Shaping a nanobody against UPF0122 protein E7606_02690

A helical leucine, touched by several nanobody side chains at once, is the landmark of this site on UPF0122 protein E7606_02690 from an Oscillospiraceae bacterium. Around it lie more leucines, aromatic rings and charged residues. Every structure and binding effect described here, however believable, is computed and has not been measured.

Target sequence: MFEKDVKELSLLLDFYGELLSERKQSVLALYYNEDFSLAEIADEIGISRQGARELIKKAEEELRHFEEKLGLVERFEEAKHRIATIRTLGEEKSLPRELTAEIEALAALFK

Starting nanobody: QVQLVESGGGLVQPGRSLRLSCAASGYDISNLVMAWYRQAPGKQRELVASIAGNGGGVYADSVKGRFTISRDNGKNTVYLQMNSLKPEDTAVYYCNVMGSNYWGQGTQVTVSS

A model of the two together, with the target as the first chain:
Amino acid sequence: MFEKDVKELSLLLDFYGELLSERKQSVLALYYNEDFSLAEIADEIGISRQGARELIKKAEEELRHFEEKLGLVERFEEAKHRIATIRTLGEEKSLPRELTAEIEALAALFK
Amino acid sequence: QVQLVESGGGLVQPGRSLRLSCAASGYDISNLVMAWYRQAPGKQRELVASIAGNGGGVYADSVKGRFTISRDNGKNTVYLQMNSLKPEDTAVYYCNVMGSNYWGQGTQVTVSS
């Protein structure tokens, strides 16, 4: 079982969560967002504790497979990096207020 | 601006096939991740399939094995081949640049006896 990594999982769910079945989406939400134990998840959805563990593992593997094929998290992180560089250059160059405002608005989309 | 135009929807019987097309104009989509979504009446829009620029596709569990997403970058177009259609597939199907607000107007697919 992976350690709970809220940041990594959050991005994968934002991009790919809708590709998962409703059952897998629910199990990940219970485990990571609601902090349910495996026993509590098993009781909630009517399966064994081992079944809940395997369902979480499979859901996580599917999310990583989607990123392997699509690369949207990687693109998102690269865009954040490039925007940070643009912000630094804009400060160094004393860009016009309008351009600085657009750069800041763009950066806000990636926070 | 990017314009996306979906076509190929229609009324079909269960078990039949349809092929949807999404023609893009105003921007070259060859390197973009493209997606098909659908929205049934009274339900939220749901992601059906996505395709990377290099042609790698992923699918929602509900359509795996029945739907195939593909692209022809020379025509700036994405396709959704829908086989073994079920009444549950009835929806408006939308093409989208994944992760963006660039949507087409949709094409209606109705699967009914």
């Amino acid at each position: 079982m992976f350690e709970k990594d809220v940041k990594e999982l959050s991005l994968l769910l934002d991009f790919y969560g809708e590709l998962l079945s409703e059952r897998k989406q629910s199990v990940l939400a219970l485990y990571y967002n609601e902090d349910f134990s495996l026993a509590e998840i098993a009781d909630e959805i009517g399966i064994s504790r081992q079944g809940a563990r395997e369902l979480i593992k499979k859901a996580e593997e599917e999310l990583r497979h989607f990123e392997e094929k699509l690369g949207l998290v990687e693109r998102f992180e690269e865009a954040k990096h490039r925007i940070a560089t643009i912000r630094t250059l804009g400060e160094e160059k004393s860009l016009p207020r309008e351009l600085t405002a657009e750069i800041e608005a763009l950066a806000a989309l990636f926070k | 601006q990017v314009q996306l135009v979906e076509s190929g929807g229609g009324l079909v019987q269960p078990g039949r096939s349809l092929r949807l097309s999404c023609a893009a104009s105003g921007y070259d989509i060859s390197n973009l991740v493209m997606a098909w979504y659908r929205q049934a009446p009274g339900k939220q829009r749901e992601l059906v399939a996505s395709i990377a620029g290099n042609g790698g596709g992923v699918y929602a569990d509900s359509v795996k094995g029945r739907f195939t997403i593909s692209r022809d970058n020379g025509k700036n177009t994405v396709y959704l081949q829908m086989n073994s259609l079920k009444p549950e597939d009835t929806a408006v199907y939308y093409c989208n640049v994944m992760g963006s607000n660039y949507w087409g107007q949709g094409t209606q697919v109705t699967v009914s006896s």

Numbering runs sequentially along each chain, with no antibody scheme. The landmark is target L70, contacted by the binder's V33 in CDR1 and S50, A52 and V58 in CDR2. In CDR3, binder M98 rests on target Y16 and L72. From the framework, L47 and A60 meet target L19, while D61 forms a salt bridge with target K24. Each variant is made from, and compared with, the current lead, initially this starting nanobody.

What does N31Y/L32I do in CDR1?

Prediction: The pair is strongly disfavored by the calculation. In the lead, the backbone of binder N31 hydrogen-bonds to target R75, which L32 only grazes. The variant has no reliable pose, so neither the bulky ring nor the branched isoleucine can be singled out.

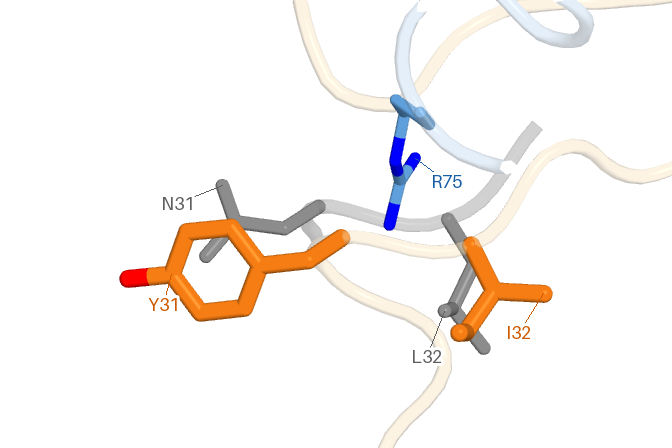
N31Y/L32I near target R75, with old side chains gray, new ones orange and target residues blue. In every panel, a dashed line is a polar contact in that particular model; the discussion ignores those that don't recur across predictions.

How does L32W/A52V fare?

Prediction: It is expected to destabilize the complex greatly. Both replacements add bulk, one at the edge near target R75 and one where the alanine methyl meets target L70. Crowding is plausible, but no dependable pose shows it.

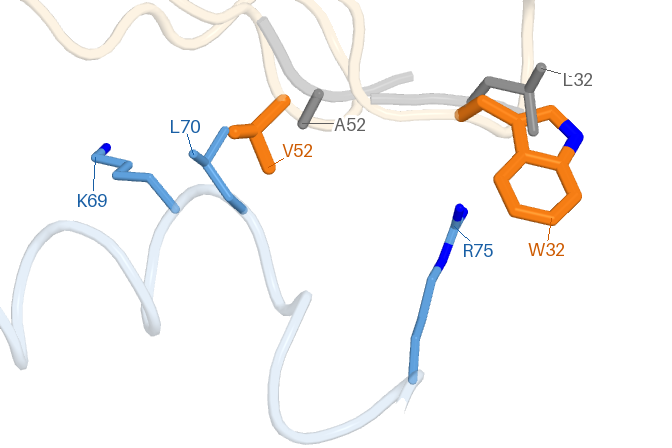
L32W/A52V laid onto the earlier pose, with target K69, L70 and R75.

What about N31S/I51L?

Prediction: The calculation heavily disfavors it. Binder N31 reaches target R75 through its backbone, which serine shares, and I51 in CDR2 scarcely meets target L70. Those contacts do not explain why the pose becomes uncertain.

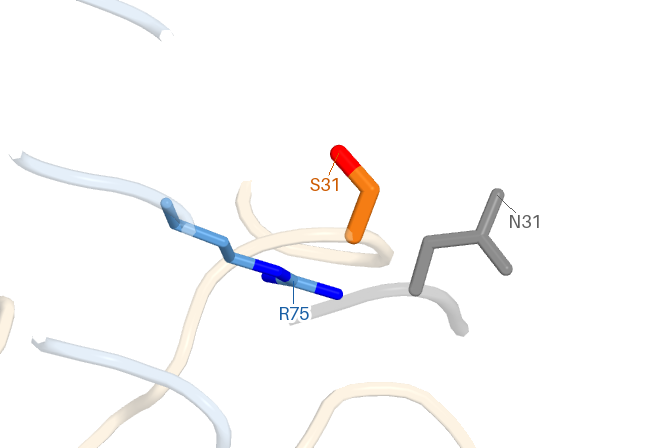
N31S beside target R75.

What happens with A52M/V58T in CDR2?

Prediction: A large destabilization is predicted, with no trustworthy pose. Binder V58 lies among target L19, F66, K69 and L70, and threonine would bring a hydroxyl into that mostly greasy patch. Methionine also needs more room than A52 does against L70, so either could be responsible.

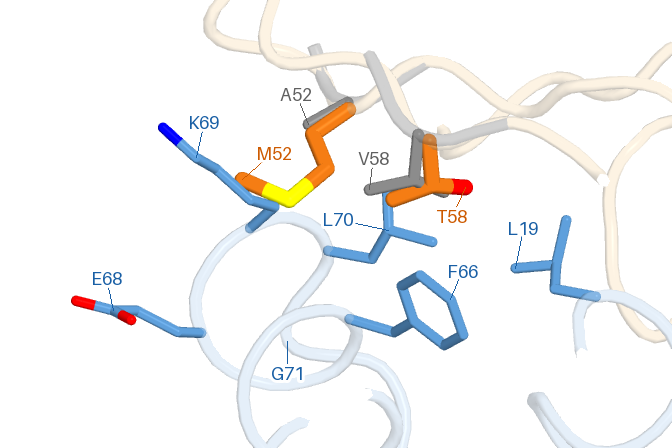
A52M/V58T laid onto the earlier pose, with target residues including L19, F66, K69 and L70.

What is the effect of I51Y?

Prediction: This replacement is sharply disfavored by the calculation. Binder I51 has only a glancing contact with target L70, yet the variant cannot be placed with confidence. This position usually faces into a nanobody's own fold, so a large ring may disturb CDR2.

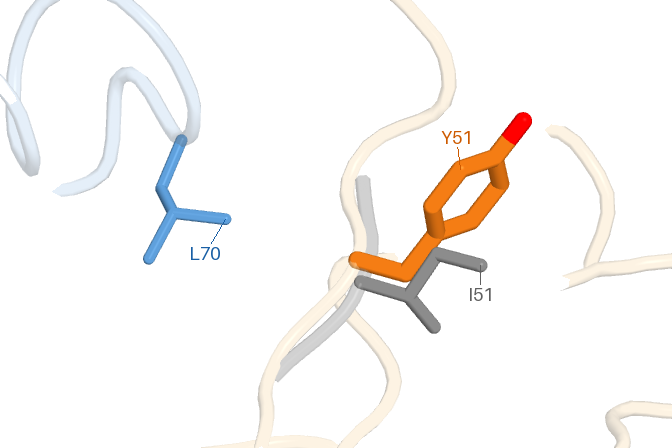
I51Y with target L70.

And V33A in CDR1?

Prediction: It is predicted to destabilize the complex severely. Binder V33 spans target L70 and L72, and no convincing pose remains with alanine. The methyl groups removed probably supply needed cover for these leucines.

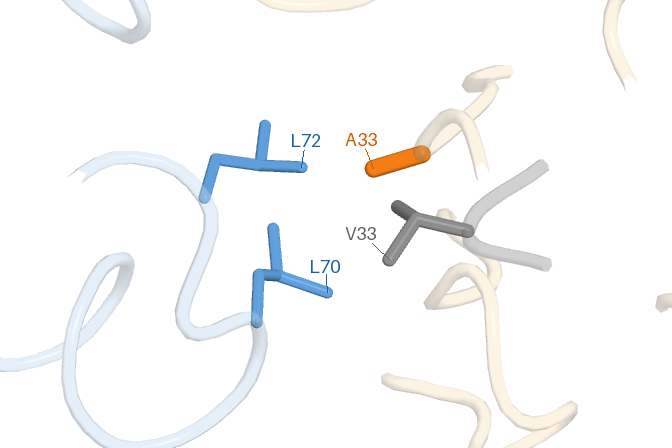
V33A with target L70 and L72.

Where does A52S/G56P leave the design?

Prediction: It is disfavored by the calculation. Serine adds polarity where binder A52 meets target L70, and proline restricts the CDR2 backbone at G56, which just brushes that leucine. With the pose unresolved, their effects cannot be separated.

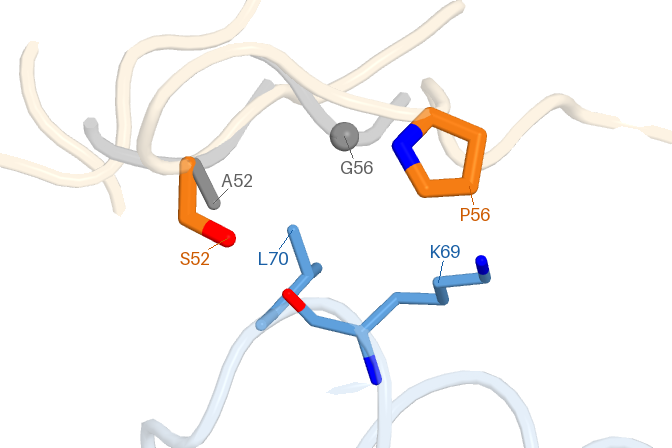
A52S/G56P laid onto the earlier pose, with target K69 and L70.

How does the complex respond to S50N?

Prediction: The calculation strongly disfavors it, leaving the starting nanobody as the lead. Binder S50 sits against target L70, and asparagine yields no reliable pose. A polar amide may be a poor neighbor for leucine, at least in this background.

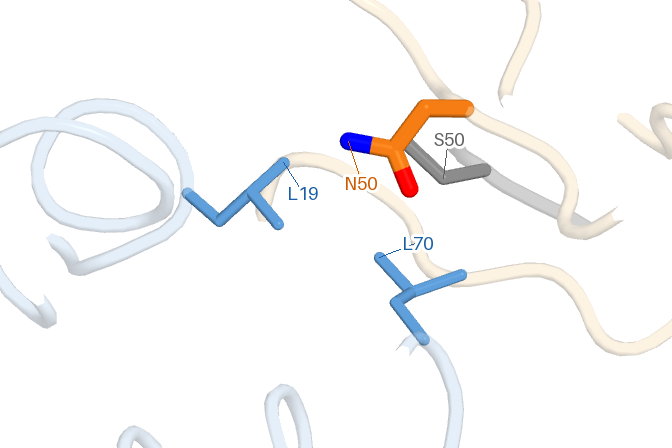
S50N with target L19 and L70.

What does M98Y/G99K do in CDR3?

Prediction: The pair is predicted to stabilize the complex and becomes the current lead. Binder Y98 keeps methionine's contact with target L72, gives up Y16 and hydrogen-bonds to the backbone of target F15. Where glycine had no lasting contact, K99 hydrogen-bonds to the backbone of target D14, leans on F15 and forms a salt bridge with E18. Framework Y37 also gains packing and a hydrogen bond with target E18. Both new side chains combine a nonpolar body with a polar tip, which seems to suit this mixed surface.

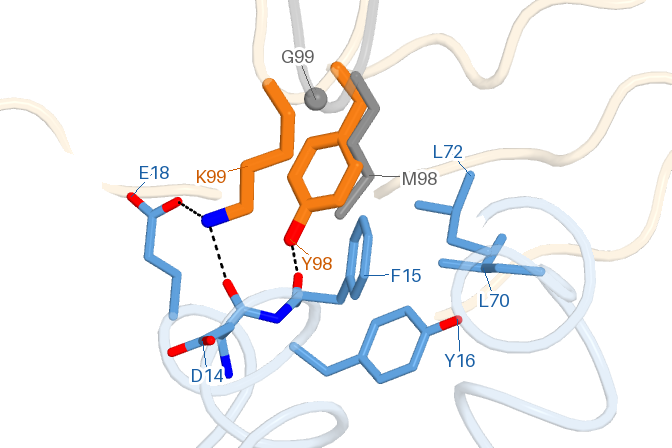
M98Y/G99K with target residues including D14, F15, E18 and L72.

What does A52M do on this lead?

Prediction: It is predicted to destabilize the complex greatly, and no dependable pose is found. Alanine's snug contact with target L70 apparently leaves little room for a long side chain. This replacement could by itself account for the A52M/V58T result.

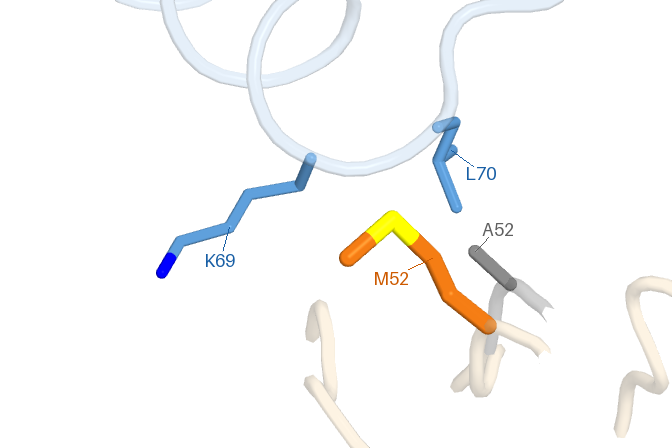
A52M with target K69 and L70.

How does S50N/Y59N compare?

Prediction: The calculation finds essentially no change, and the lead stays. Binder N50 contacts target L70 as serine did, and N59 in CDR2 skims L19 and F66 as tyrosine did. Binder A60 regains L19 and D61 adds hydrogen bonds to the backbones of target L19 and S21, while Y37 loses its packing on E18. Asparagine at 50 is thus tolerated here, perhaps thanks to the new CDR3 or to Y59N.

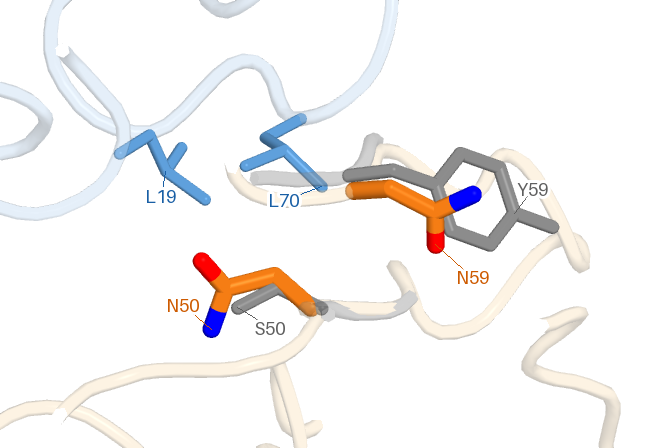
S50N/Y59N with target L19 and L70.

What comes of N54I/G57H in CDR2?

Prediction: This variant is heavily disfavored by the calculation. Binder I54 loses asparagine's faint touch on target K69, and H57 remains as marginal there as glycine. Although Y98 gains target L19, binder Y37 and L47 lose their packing on E18, and S50 leaves L70. An altered loop shape may shift the whole binding face.

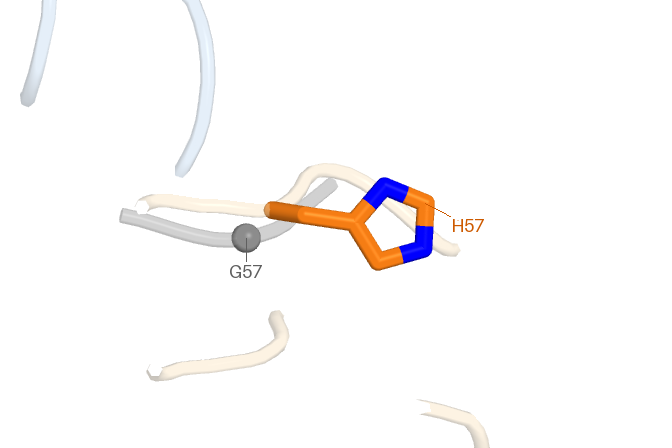
G57H, with no target residue close enough to be drawn.

What is the effect of S50M?

Prediction: It is favored by the calculation and is carried forward. Serine reached only target L70, whereas methionine lies against both L19 and L70. A flexible, nonpolar chain probably fills the space between these leucines. The gain comes even though binder K99 loses its packing on target F15 and its salt bridge with E18, and Y37 its packing on E18.

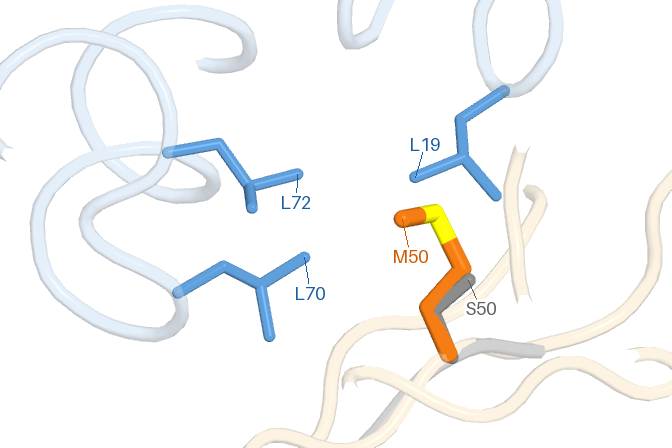
S50M with target L19, L70 and L72.

What happens with N31S/K99G?

Prediction: The pair is predicted to destabilize the complex. Binder S31 preserves the backbone hydrogen bond to target R75, but G99 cannot replace lysine's bond to the backbone of target D14. That loss is the likelier cause, though N31S is not tested alone.

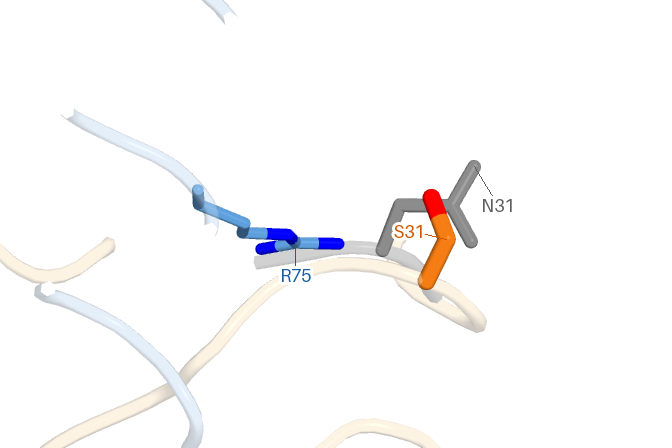
N31S next to target R75.

What about I51N?

Prediction: The modelled stability is about the same, so the lead is kept. Asparagine, like isoleucine, only grazes target L70. Binder M50 gains target Y16, while A52 slips off L70 and Y98 off L72. Position 51 may accept a compact residue more readily than a ring, although tyrosine was tried on a different lead.

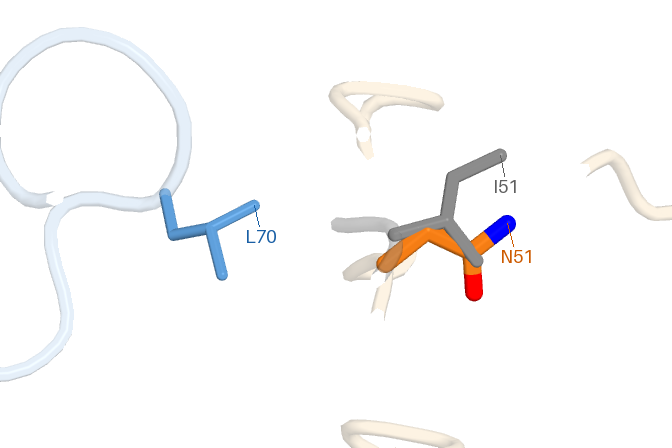
I51N with target L70.

How does G57S/Y98D fare?

Prediction: The calculation disfavors it. Binder S57 stays peripheral to target K69, while D98 loses tyrosine's packing on L72 and its hydrogen bond to the F15 backbone. Binder K99 trades its bond to target D14 for the E18 salt bridge. A short, charged aspartate seems ill suited to replace the ring, though G57S may contribute.

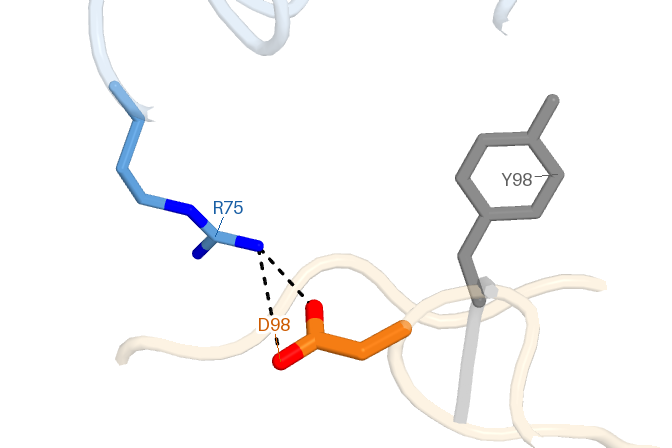
Y98D with target R75, the old binder laid onto the new pose.

What does G56D/Y59M do in CDR2?

Prediction: It is predicted to stabilize the complex and becomes the current lead. Glycine only brushed target K69 and L70, whereas D56 packs against K69, an oppositely charged neighbor, though without a salt bridge. M59 remains marginal at target L19 and F66, but binder A60 settles on L19, and D61 gains a backbone-to-backbone hydrogen bond with L19 and contact with L20. Similar gains accompanied S50N/Y59N, hinting that removing tyrosine 59 lets this stretch approach the target. Neither replacement can take sole credit.

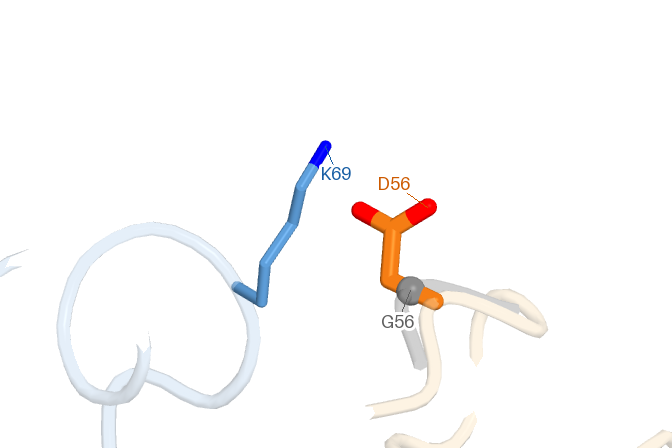
G56D beside target K69.

How does V33Y/Y98L compare?

Prediction: The calculation is essentially indifferent, and the variant is not adopted. Binder V33 by now contacts only target L72, whereas Y33 covers L70, L72 and R75 and hydrogen-bonds to the L70 backbone. L98 retains target L72 but gives up tyrosine's packing and hydrogen bond with F15. Binder D56 gains a salt bridge with K69, and A52 loses L70. Gains and losses may simply cancel.

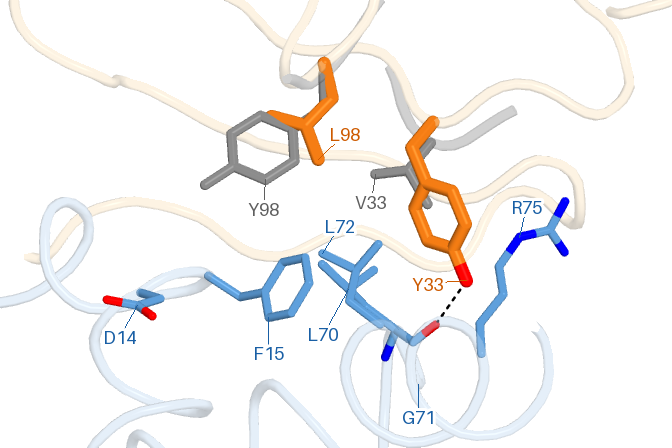
V33Y/Y98L with target residues including F15, L70, L72 and R75.

The best design overall carries S50M/G56D/Y59M/M98Y/G99K. It has a confidently modelled interface and is strongly favored over the start by the calculation.

Final nanobody: QVQLVESGGGLVQPGRSLRLSCAASGYDISNLVMAWYRQAPGKQRELVAMIAGNGDGVMADSVKGRFTISRDNGKNTVYLQMNSLKPEDTAVYYCNVYKSNYWGQGTQVTVSS

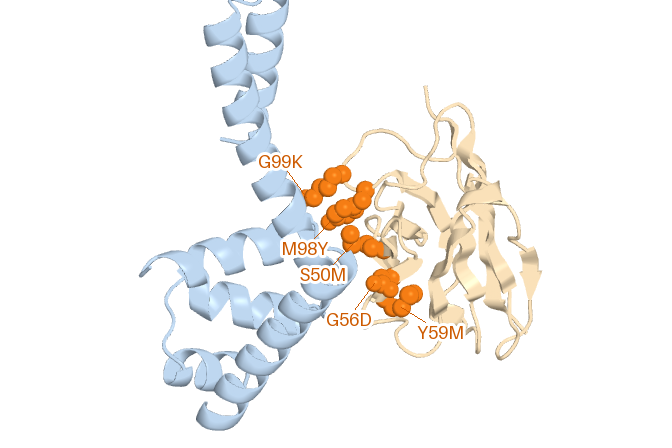
The final complex, with the target pale blue, the binder pale orange and the side chains that differ from the start as orange spheres.

What, then, does this target want from a binder?

The predictions favor nonpolar cover for target L19, L70 and L72: methionine at binder position 50, a small alanine at 52, valine at 58, and something larger than alanine at 33. In CDR3 they favor tyrosine at 98 with lysine at 99, whose polar tips reach the target backbone at F15 and D14. The salt bridge from 99 to target E18 appears dispensable. Aspartate at 56, beside target K69, is favored together with methionine at 59, while framework L47, A60 and D61 hold the stretch from target E18 to K24.

The predictions argue against trimming position 33 or placing methionine at 52 and, in the starting background, against tyrosine at 51 or asparagine at 50. With less certainty, since these came in pairs, they discourage aspartate at 98, glycine at 99, proline at 56 and added bulk at 31, 32, 54 and 57.